# Mutations in a minibinder modelled against a DEAD-box helicase

## The starting design

The starting design was an 85-residue helical minibinder directed at a bacterial DEAD-box helicase protein containing a DbpA/CsdA RNA-binding domain. All structures and binding outcomes described here were computed, and none came from an experiment.

Target sequence: MDHLKKLKRILEVAYTEDLDEYELLVKRLKKELPLFNGPKRIAAAVLKEYLGDISMLELPAEKLYQKTEPGKIVFEDIKNGRARLFINIGKNHNLSTGDLIREIVKKSGVDGKSIGKIDIHSTYSFFEIPEQFAEMVLHSFDNTKVKGMNVVVEPAKKRKKENF

Starting binder sequence: DDIMEELIDLAEEIMSSSSPSKRALRRFRRRLHRLQKRFMHRLQGHHHHHDHDAAAASASSSSTEQFKAFMNMYRFLARELRRLQ

A model of the two together, with the target as the first chain:
């Protein structure tokens, strides 16, 4: 299969999924590698096993995991006049619902009472913003940090089941 | 009004810059961000003013035009700053 698609999938997983148990496994493996850059060597070994031969692989100049392009911002998940937004920070970064509300108000100036449902996951979160402010809120997080971490905010994607 | 004048000044500076440095881009973003926050503060009213909403209803079309004007320019500049980085 396409190596580039696999690499993009790895980054998506790293940004969006709960990896706590896998991080513990990496920590355990690191103890068996007293080498400098042990986690880097483990990641490379996993990539080698997963991808196999990469001699023909060409990486684009662009980032593999990219924020939505400015002219292509589309809000797919709108309910009751509220757009759903994704942010790549969650419980693993010590983010609470209250923390997220404060950050949204701080960054965008939107009234906290206007913020809709908030879902905090392990490595990412969702929140609802009135549709008329949604793009502004998205931009207000550009080049900013939350809990010391660089964050990315994007329109939430609707989850679709695979065709069988 | 003064927010829109500052926004227009910022737009002129951004559009006249043909390859801004990282430092210049950061300064442009910071200025745009501050203007956007000032606008939202003014738009959503004040922290504790009660209640003159009946009189404000007749002015709401002017406020709607101000909202649209600001948001159109804001979106244009935010998109342009993303393109330049």
């Amino acid at each position: 299969m396409d190596h580039l698609k696999k690499l993009k999938r790895i980054l998506e997983v790293a940004y969006t999924e709960d990896l706590d148990e896998y991080e513990l496994l990496v920590k355990r493996l690191k103890k068996e590698l007293p080498l400098f850059n042990g986690p880097k060597r483990i990641a490379a070994a996993v990539l080698k096993e997963y991808l196999g031969d990469i001699s023909m692989l060409e990486l684009p100049a662009e980032k593999l995991y990219q924020k939505t392009e400015p002219g292509k911002i589309v809000f797919e998940d709108i309910k009751n006049g509220r757009a759903r937004l994704f942010i790549n920070i969650g419980k693993n970064h010590n983010l609470s619902t209250g923390d997220l509300i404060r950050e949204i108000v701080k960054k965008s100036g939107v009234d906290g009472k206007s913020i809709g449902k908030i879902d905090i996951h392990s490595t990412y979160s969702f929140f609802e913003i009135p549709e008329q402010f949604a793009e502004m809120v998205l931009h207000s997080f550009d080049n900013t940090k939350v809990k010391g971490m660089n964050v990315v905010v994007e329109p939430a994607k609707k989850r679709k089941k695979e065709n069988f | 009004d003064d927010i829109m004048e500052e926004l227009i000044d910022l737009a002129e500076e951004i559009m006249s810059s043909s390859s801004p440095s990282k430092r210049a881009l950061r300064r442009f973003r910071r200025r745009l961000h501050r203007l956007q926050k000032r606008f939202m503060h003014r738009l959503q009213g004040h922290h504790h003013h009660h209640d003159h909403d009946a009189a404000a209803a007749s002015a709401s079309s002017s406020s709607t035009e101000q909202f649209k004007a600001f948001m159109n320019m804001y979106r244009f500049l935010a998109r342009e700053l993303r393109r330049l980085q």

Helix 2 of the binder lay along target residues Lys106 to Asp111, hydrogen bonding mainly to their backbone. Helix 3 ran across target Gln132 to Asp142 and reached the loop around Pro70. Both helices packed against target Phe133 and Met136. Each variant was compared with the parent sequence, meaning the best design up to that point.

## Contacts along helices 2 and 3

R82A shortened a helix 3 arginine that formed a salt bridge with target Asp142, hydrogen bonded to the Thr68 backbone and packed on Pro70 and the like-charged Lys67. The variant looked like a worse binder than the parent sequence in the prediction. No reliable pose emerged, possibly because alanine was too short to reach the target loop.

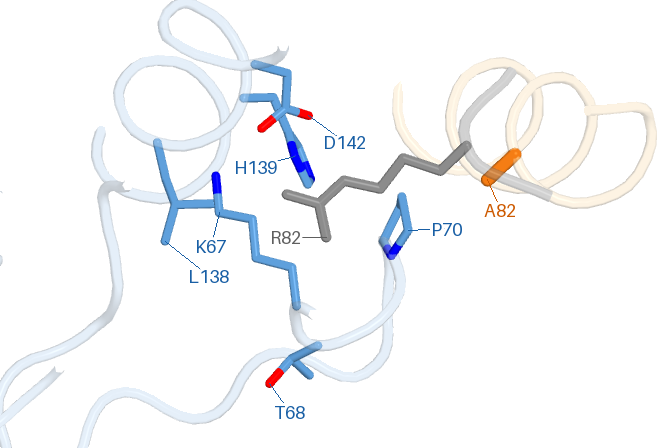
R82A near target Lys67, Thr68, Pro70 and Asp142, with the old side chain gray, the new one orange and target residues blue. Each close-up shows one of several predicted models, with close polar atoms joined by dashes; only those that persist from model to model count as bonds in the text.

H33E replaced a helix 2 histidine that rested on target Lys107 and hydrogen bonded to its backbone. Versus the parent sequence, it was predicted to bind worse, and its placement was uncertain. Despite the nearby lysines, an acid may have been unsuitable because it cannot donate a hydrogen bond to a backbone carbonyl.

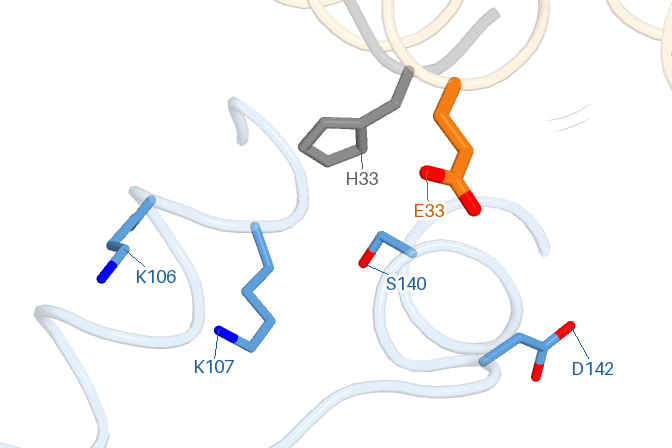
H33E near target Lys106, Lys107, Ser140 and Asp142.

M40Y, Q44M and R79I were made together. Binder Met40 had packed on target Gly109, Val110, Phe133 and Met136; Gln44 had hydrogen bonded to the Gly109 and Asp111 backbone; and Arg79 had touched Pro70 and paired with Glu135. This form was predicted to grip the target far less tightly and had no dependable pose. Crowding by tyrosine or the loss of polar contacts could have been responsible.

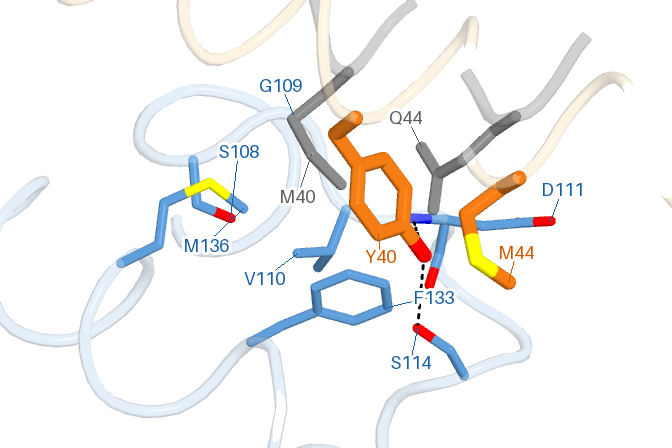
M40Y and Q44M near target Gly109, Val110, Asp111, Phe133 and Met136.

## The target's Gly109 and Pro70 loops

Q44N removed one methylene from the binder glutamine that bonded to the backbone of target Gly109 and Asp111 and packed on Val110 and Asp111. Predicted binding was enhanced, and the variant became the parent sequence. Asn44 kept only the Gly109 hydrogen bond. Binder Lys37 gained contact with Gly109, while His33 lost its bond to Lys107. The shorter amide may have let helix 2 settle more comfortably against the loop.

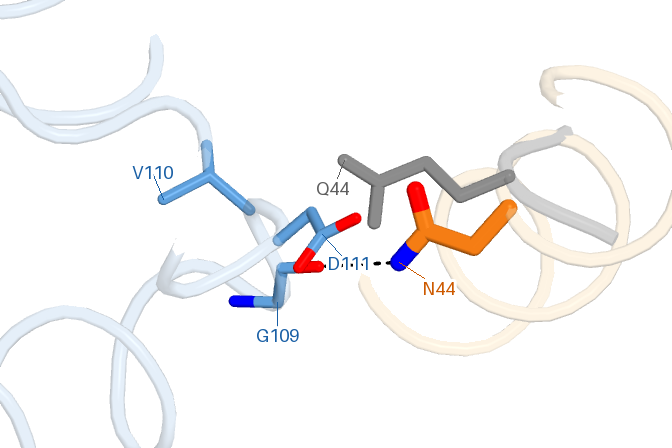
Q44N beside target Gly109, Val110 and Asp111.

Y74F, R79H and R82G altered helix 3, where Tyr74 had packed on target Met136 and His139, and the arginines had flanked Pro70 and paired with Glu135 and Asp142. The variant looked like a far worse binder in the prediction, with no well-defined pose. Losing both salt bridges and introducing helix-destabilizing glycine were plausible causes, but the mutations could not be separated.

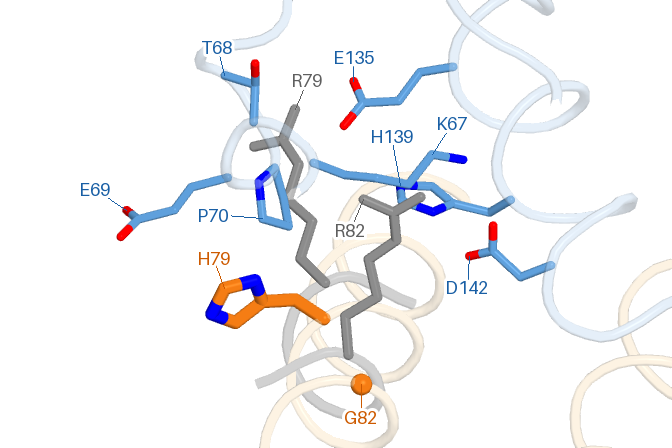
R79H and R82G near target Lys67, Pro70, Glu135 and Asp142.

K37L replaced a helix 2 lysine that hydrogen bonded to the backbone of target Lys106 and packed on Ser108 and Gly109. Versus the parent sequence, it was predicted to bind better and was carried forward. Leu37 packed on Ser108. Binder Gln36 gained a hydrogen bond to Ser140, and His33 recovered its Lys107 bond but stopped packing there. A compact, uncharged side chain probably suited a surface already bearing two lysines.

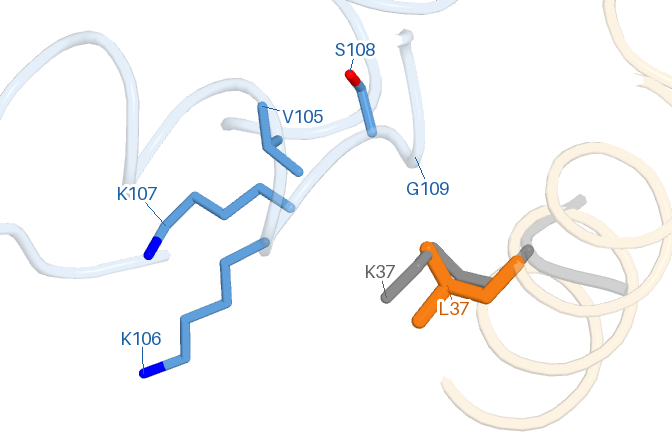
K37L beside target Lys106, Lys107, Ser108 and Gly109.

H33Q exchanged the binder histidine bonded to the target Lys107 backbone for an amide. This form was predicted to grip about as tightly, and the parent sequence was retained. Gln33 made the same bond, suggesting that either neutral donor could serve. New contacts from binder Gln36 to target Ser108 and from Arg82 to His139 brought no evident benefit.

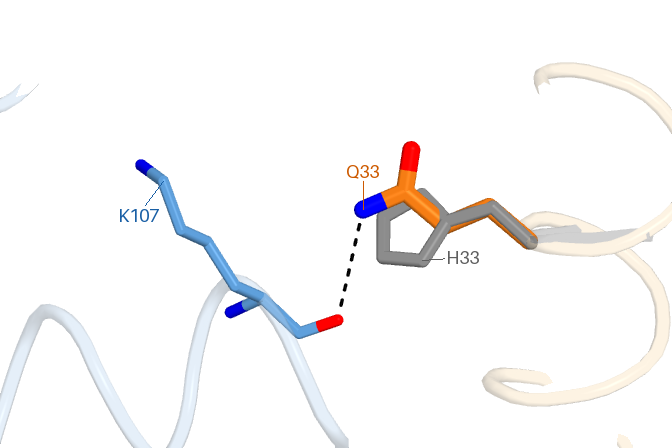
H33Q beside target Lys107, with the old binder laid onto the new pose.

## The Phe133 patch, helix 1 and the rim

F67S removed a helix 3 aromatic ring that packed on target Gln132 and Phe133. Predicted binding was impaired. Ser67 made no lasting contact with the target, so the small polar residue probably left this hydrophobic patch uncovered.

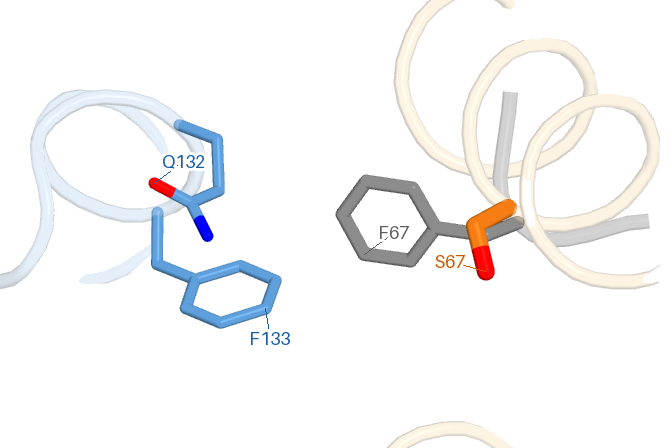
F67S near target Gln132 and Phe133.

E5D shortened a helix 1 glutamate that had no persistent target contact. In the prediction, the variant looked like neither a better nor a worse binder, and it was not kept. Asp5 also stayed clear of the target, which likely explained the tolerance, although binder Leu37 lost its contact with Ser108.

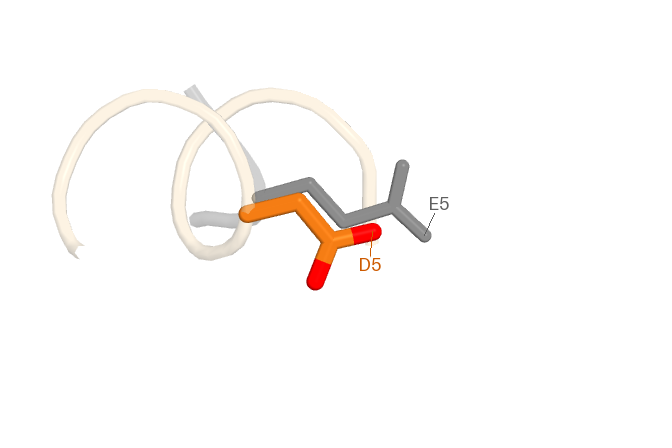
E5D, with no target residue close enough to be drawn.

H33Q, A78I and R82M were combined. Binder His33 had bonded to the target Lys107 backbone and Ala78 had touched His139, while Arg82 had engaged Lys67, Thr68, Pro70 and Asp142. Versus the parent sequence, the variant was predicted to bind better, and all three mutations were carried forward.

Ile78 packed on target Pro70 and His139, Met82 packed on Pro70, and Gln33 only grazed Lys106 and Lys107. Binder Arg75 took over the Glu135 salt bridge from Arg79, and Arg29 reached target Asn143. Because H33Q alone had been neutral, added hydrophobic packing around Pro70 was a plausible explanation, though no single mutation could be credited. The Asp142 salt bridge was dispensable in this setting.

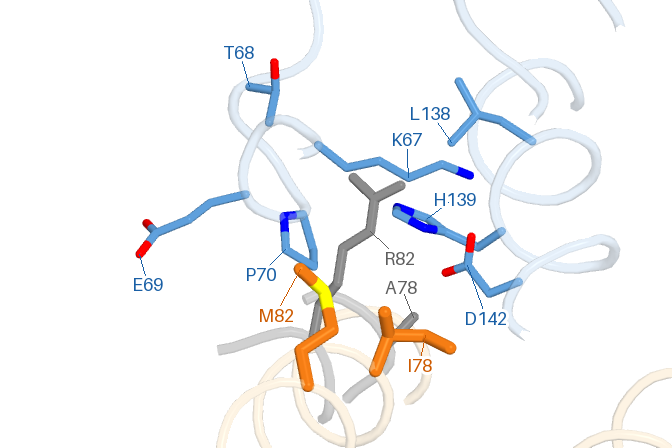
R82M and A78I near target Lys67, Pro70, His139 and Asp142.

L37F enlarged the binder leucine resting on target Ser108. This form was predicted to grip less tightly. Phe37 packed on Gly109 instead, and binder Arg79 gained a salt bridge with target Glu69. The rigid ring may have fitted this turn less well than leucine.

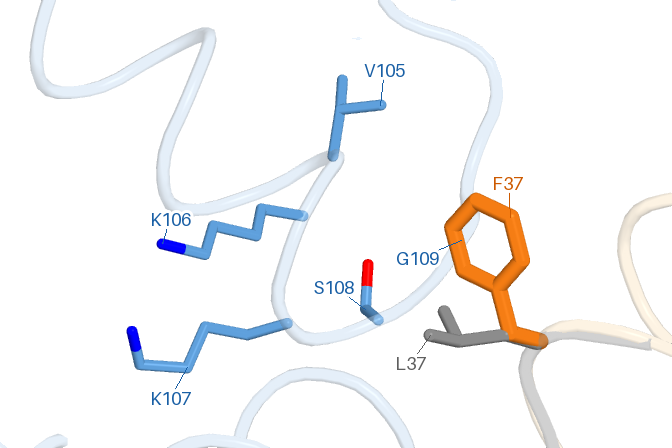
L37F beside target Lys106, Ser108 and Gly109.

## Around target Met136

Q36E, F70I and R75K were introduced together. Binder Gln36 had packed on target Met136 and hydrogen bonded to Ser140 and the Ser108 backbone. Binder Phe70 had only brushed Met136, and Arg75 had packed on Pro70 and paired with Glu135. Predicted binding was greatly impaired, and the pose was unresolved. Loss of the amide's hydrogen bond donor may have contributed, but its role was not isolated.

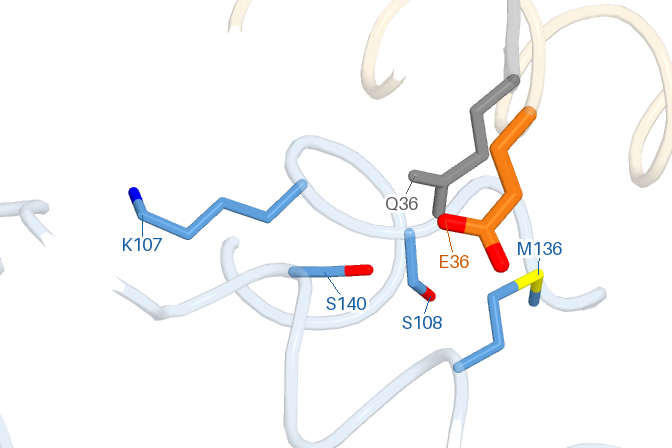
Q36E near target Ser108, Met136 and Ser140, with the variant laid onto the earlier design's pose.

M40A truncated the binder methionine lying among target Gly109, Val110, Phe133 and Met136. The variant looked like a worse binder in the prediction. Ala40 reached only Gly109, binder Leu43 lost contact with Phe133, and Gln36 lost its Ser140 bond. Methionine therefore appeared both to fill this hydrophobic site and to support neighboring contacts.

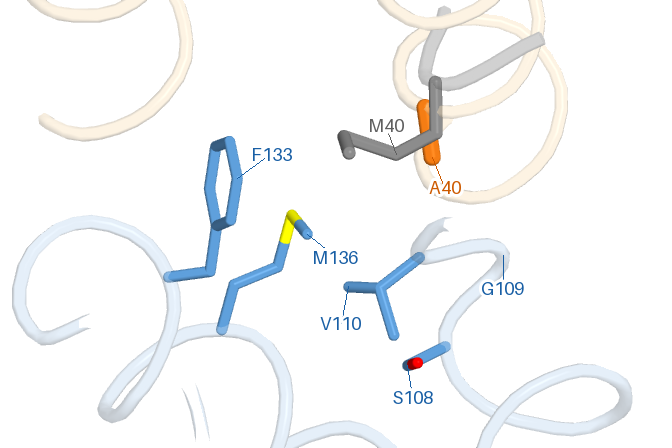
M40A among target Gly109, Val110, Phe133 and Met136.

Q36A, H48K and R79L replaced three hydrogen-bonding binder residues. Gln36 had bonded to target Ser108 and Ser140, His48 to Asp111, and Arg79 to the Pro70 backbone. Versus the parent sequence, the variant was predicted to bind far worse. Ala36 scarcely reached Met136, Lys48 made no stable contact, and Leu79 only packed on Pro70. The combined loss of hydrogen bonds was the likely cause.

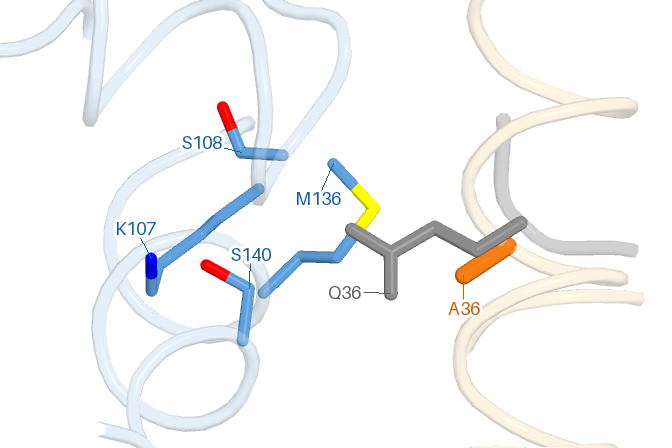
Q36A near target Lys107, Ser108, Met136 and Ser140.

## The Phe133 patch and other binder positions

F67L placed an aliphatic side chain where the binder's ring covered target Gln132 and Phe133. This form was predicted to grip about as tightly and was not adopted. Leu67 kept both contacts. Together with F67S, this suggested that hydrophobic bulk mattered more than aromaticity.

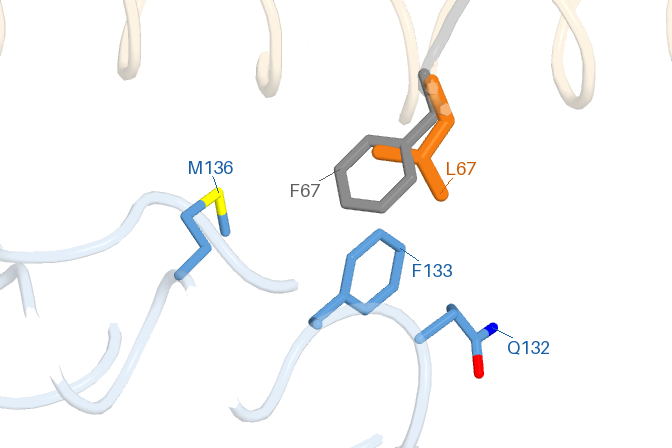
F67L beside target Gln132, Phe133 and Met136.

L43F enlarged a helix 2 leucine that packed on target Phe133. There was essentially no net effect on predicted binding, so leucine stayed. Phe43 touched the same residue and no others, suggesting room for a ring but little to gain from one.

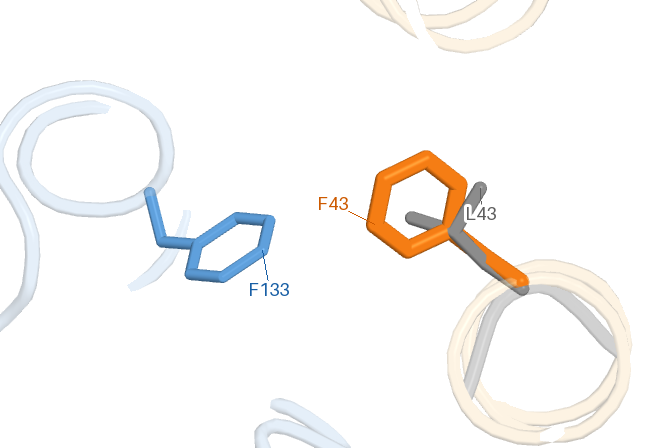
L43F beside target Phe133.

D1G removed the side chain of the binder's first residue, which had no regular contact with the target. The variant looked about equal to the parent sequence in predicted binding and was set aside. Gly1 likewise made no steady contact, as expected for a terminus outside the interface.

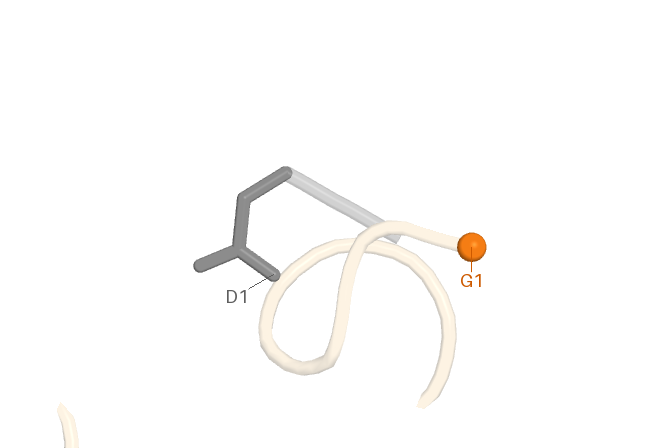
D1G, with the old binder laid onto the new pose and no target residue close enough to be drawn.

Q36A, R79Q and M82L changed the binder residues bonded to target Ser108 and Ser140, bonded to the Pro70 backbone, and packed on Pro70, respectively. Versus the parent sequence, the variant was predicted to bind far worse. Ala36 hardly touched Met136, while Gln79 and Leu82 packed on Pro70. Binder Gln33 gained contact with Ser140, and Arg29 left Asn143. Lost hydrogen bonds again seemed likely to be responsible, but both Q36A variants also lacked Arg79, so the two positions could not be disentangled.

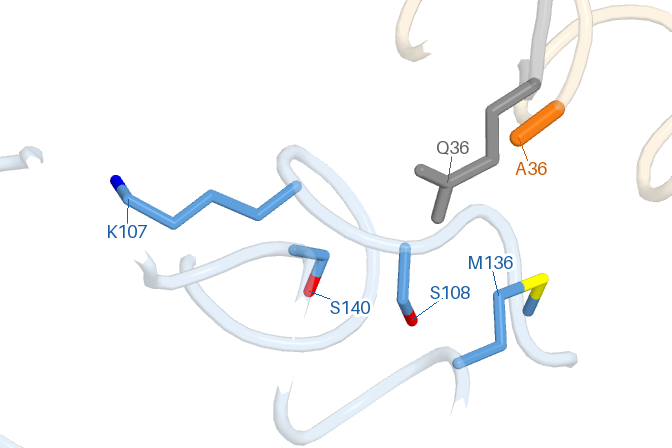
Q36A near target Lys107, Ser108, Met136 and Ser140.

## The complete interface

The best design carried H33Q, K37L, Q44N, A78I and R82M. It was predicted to bind far better than the starting design, with a confidently modelled interface.

Final binder sequence: DDIMEELIDLAEEIMSSSSPSKRALRRFRRRLQRLQLRFMHRLNGHHHHHDHDAAAASASSSSTEQFKAFMNMYRFLIRELMRLQ

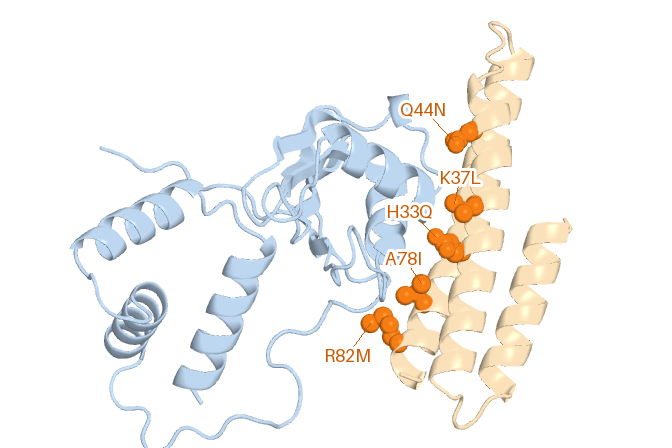
The final complex, with the target pale blue, the binder pale orange and side chains that differ from the start shown as orange spheres.

The predictions favored hydrophobic cover over target Phe133 and Met136, with methionine at binder position 40 and either leucine or phenylalanine at 43 and 67. Binder Met71 and Tyr74 also packed on Met136, though neither was tested alone. Along target Ser108 and Gly109, leucine was preferred at binder position 37 and the short amide of asparagine at 44. Around target Pro70 and His139, the favored combination included binder Ile78 and Met82.

Polar contacts surrounded this core: binder Gln36 with target Ser108 and Ser140, His48 with Asp111, Arg75 with Glu135, and Arg79 with the Pro70 backbone. The predictions supported keeping them, especially Gln36 and Arg79, although the evidence came only from combined mutations. They disfavored small side chains at binder positions 40, 67 and 82, glutamate at 33, and phenylalanine at 37.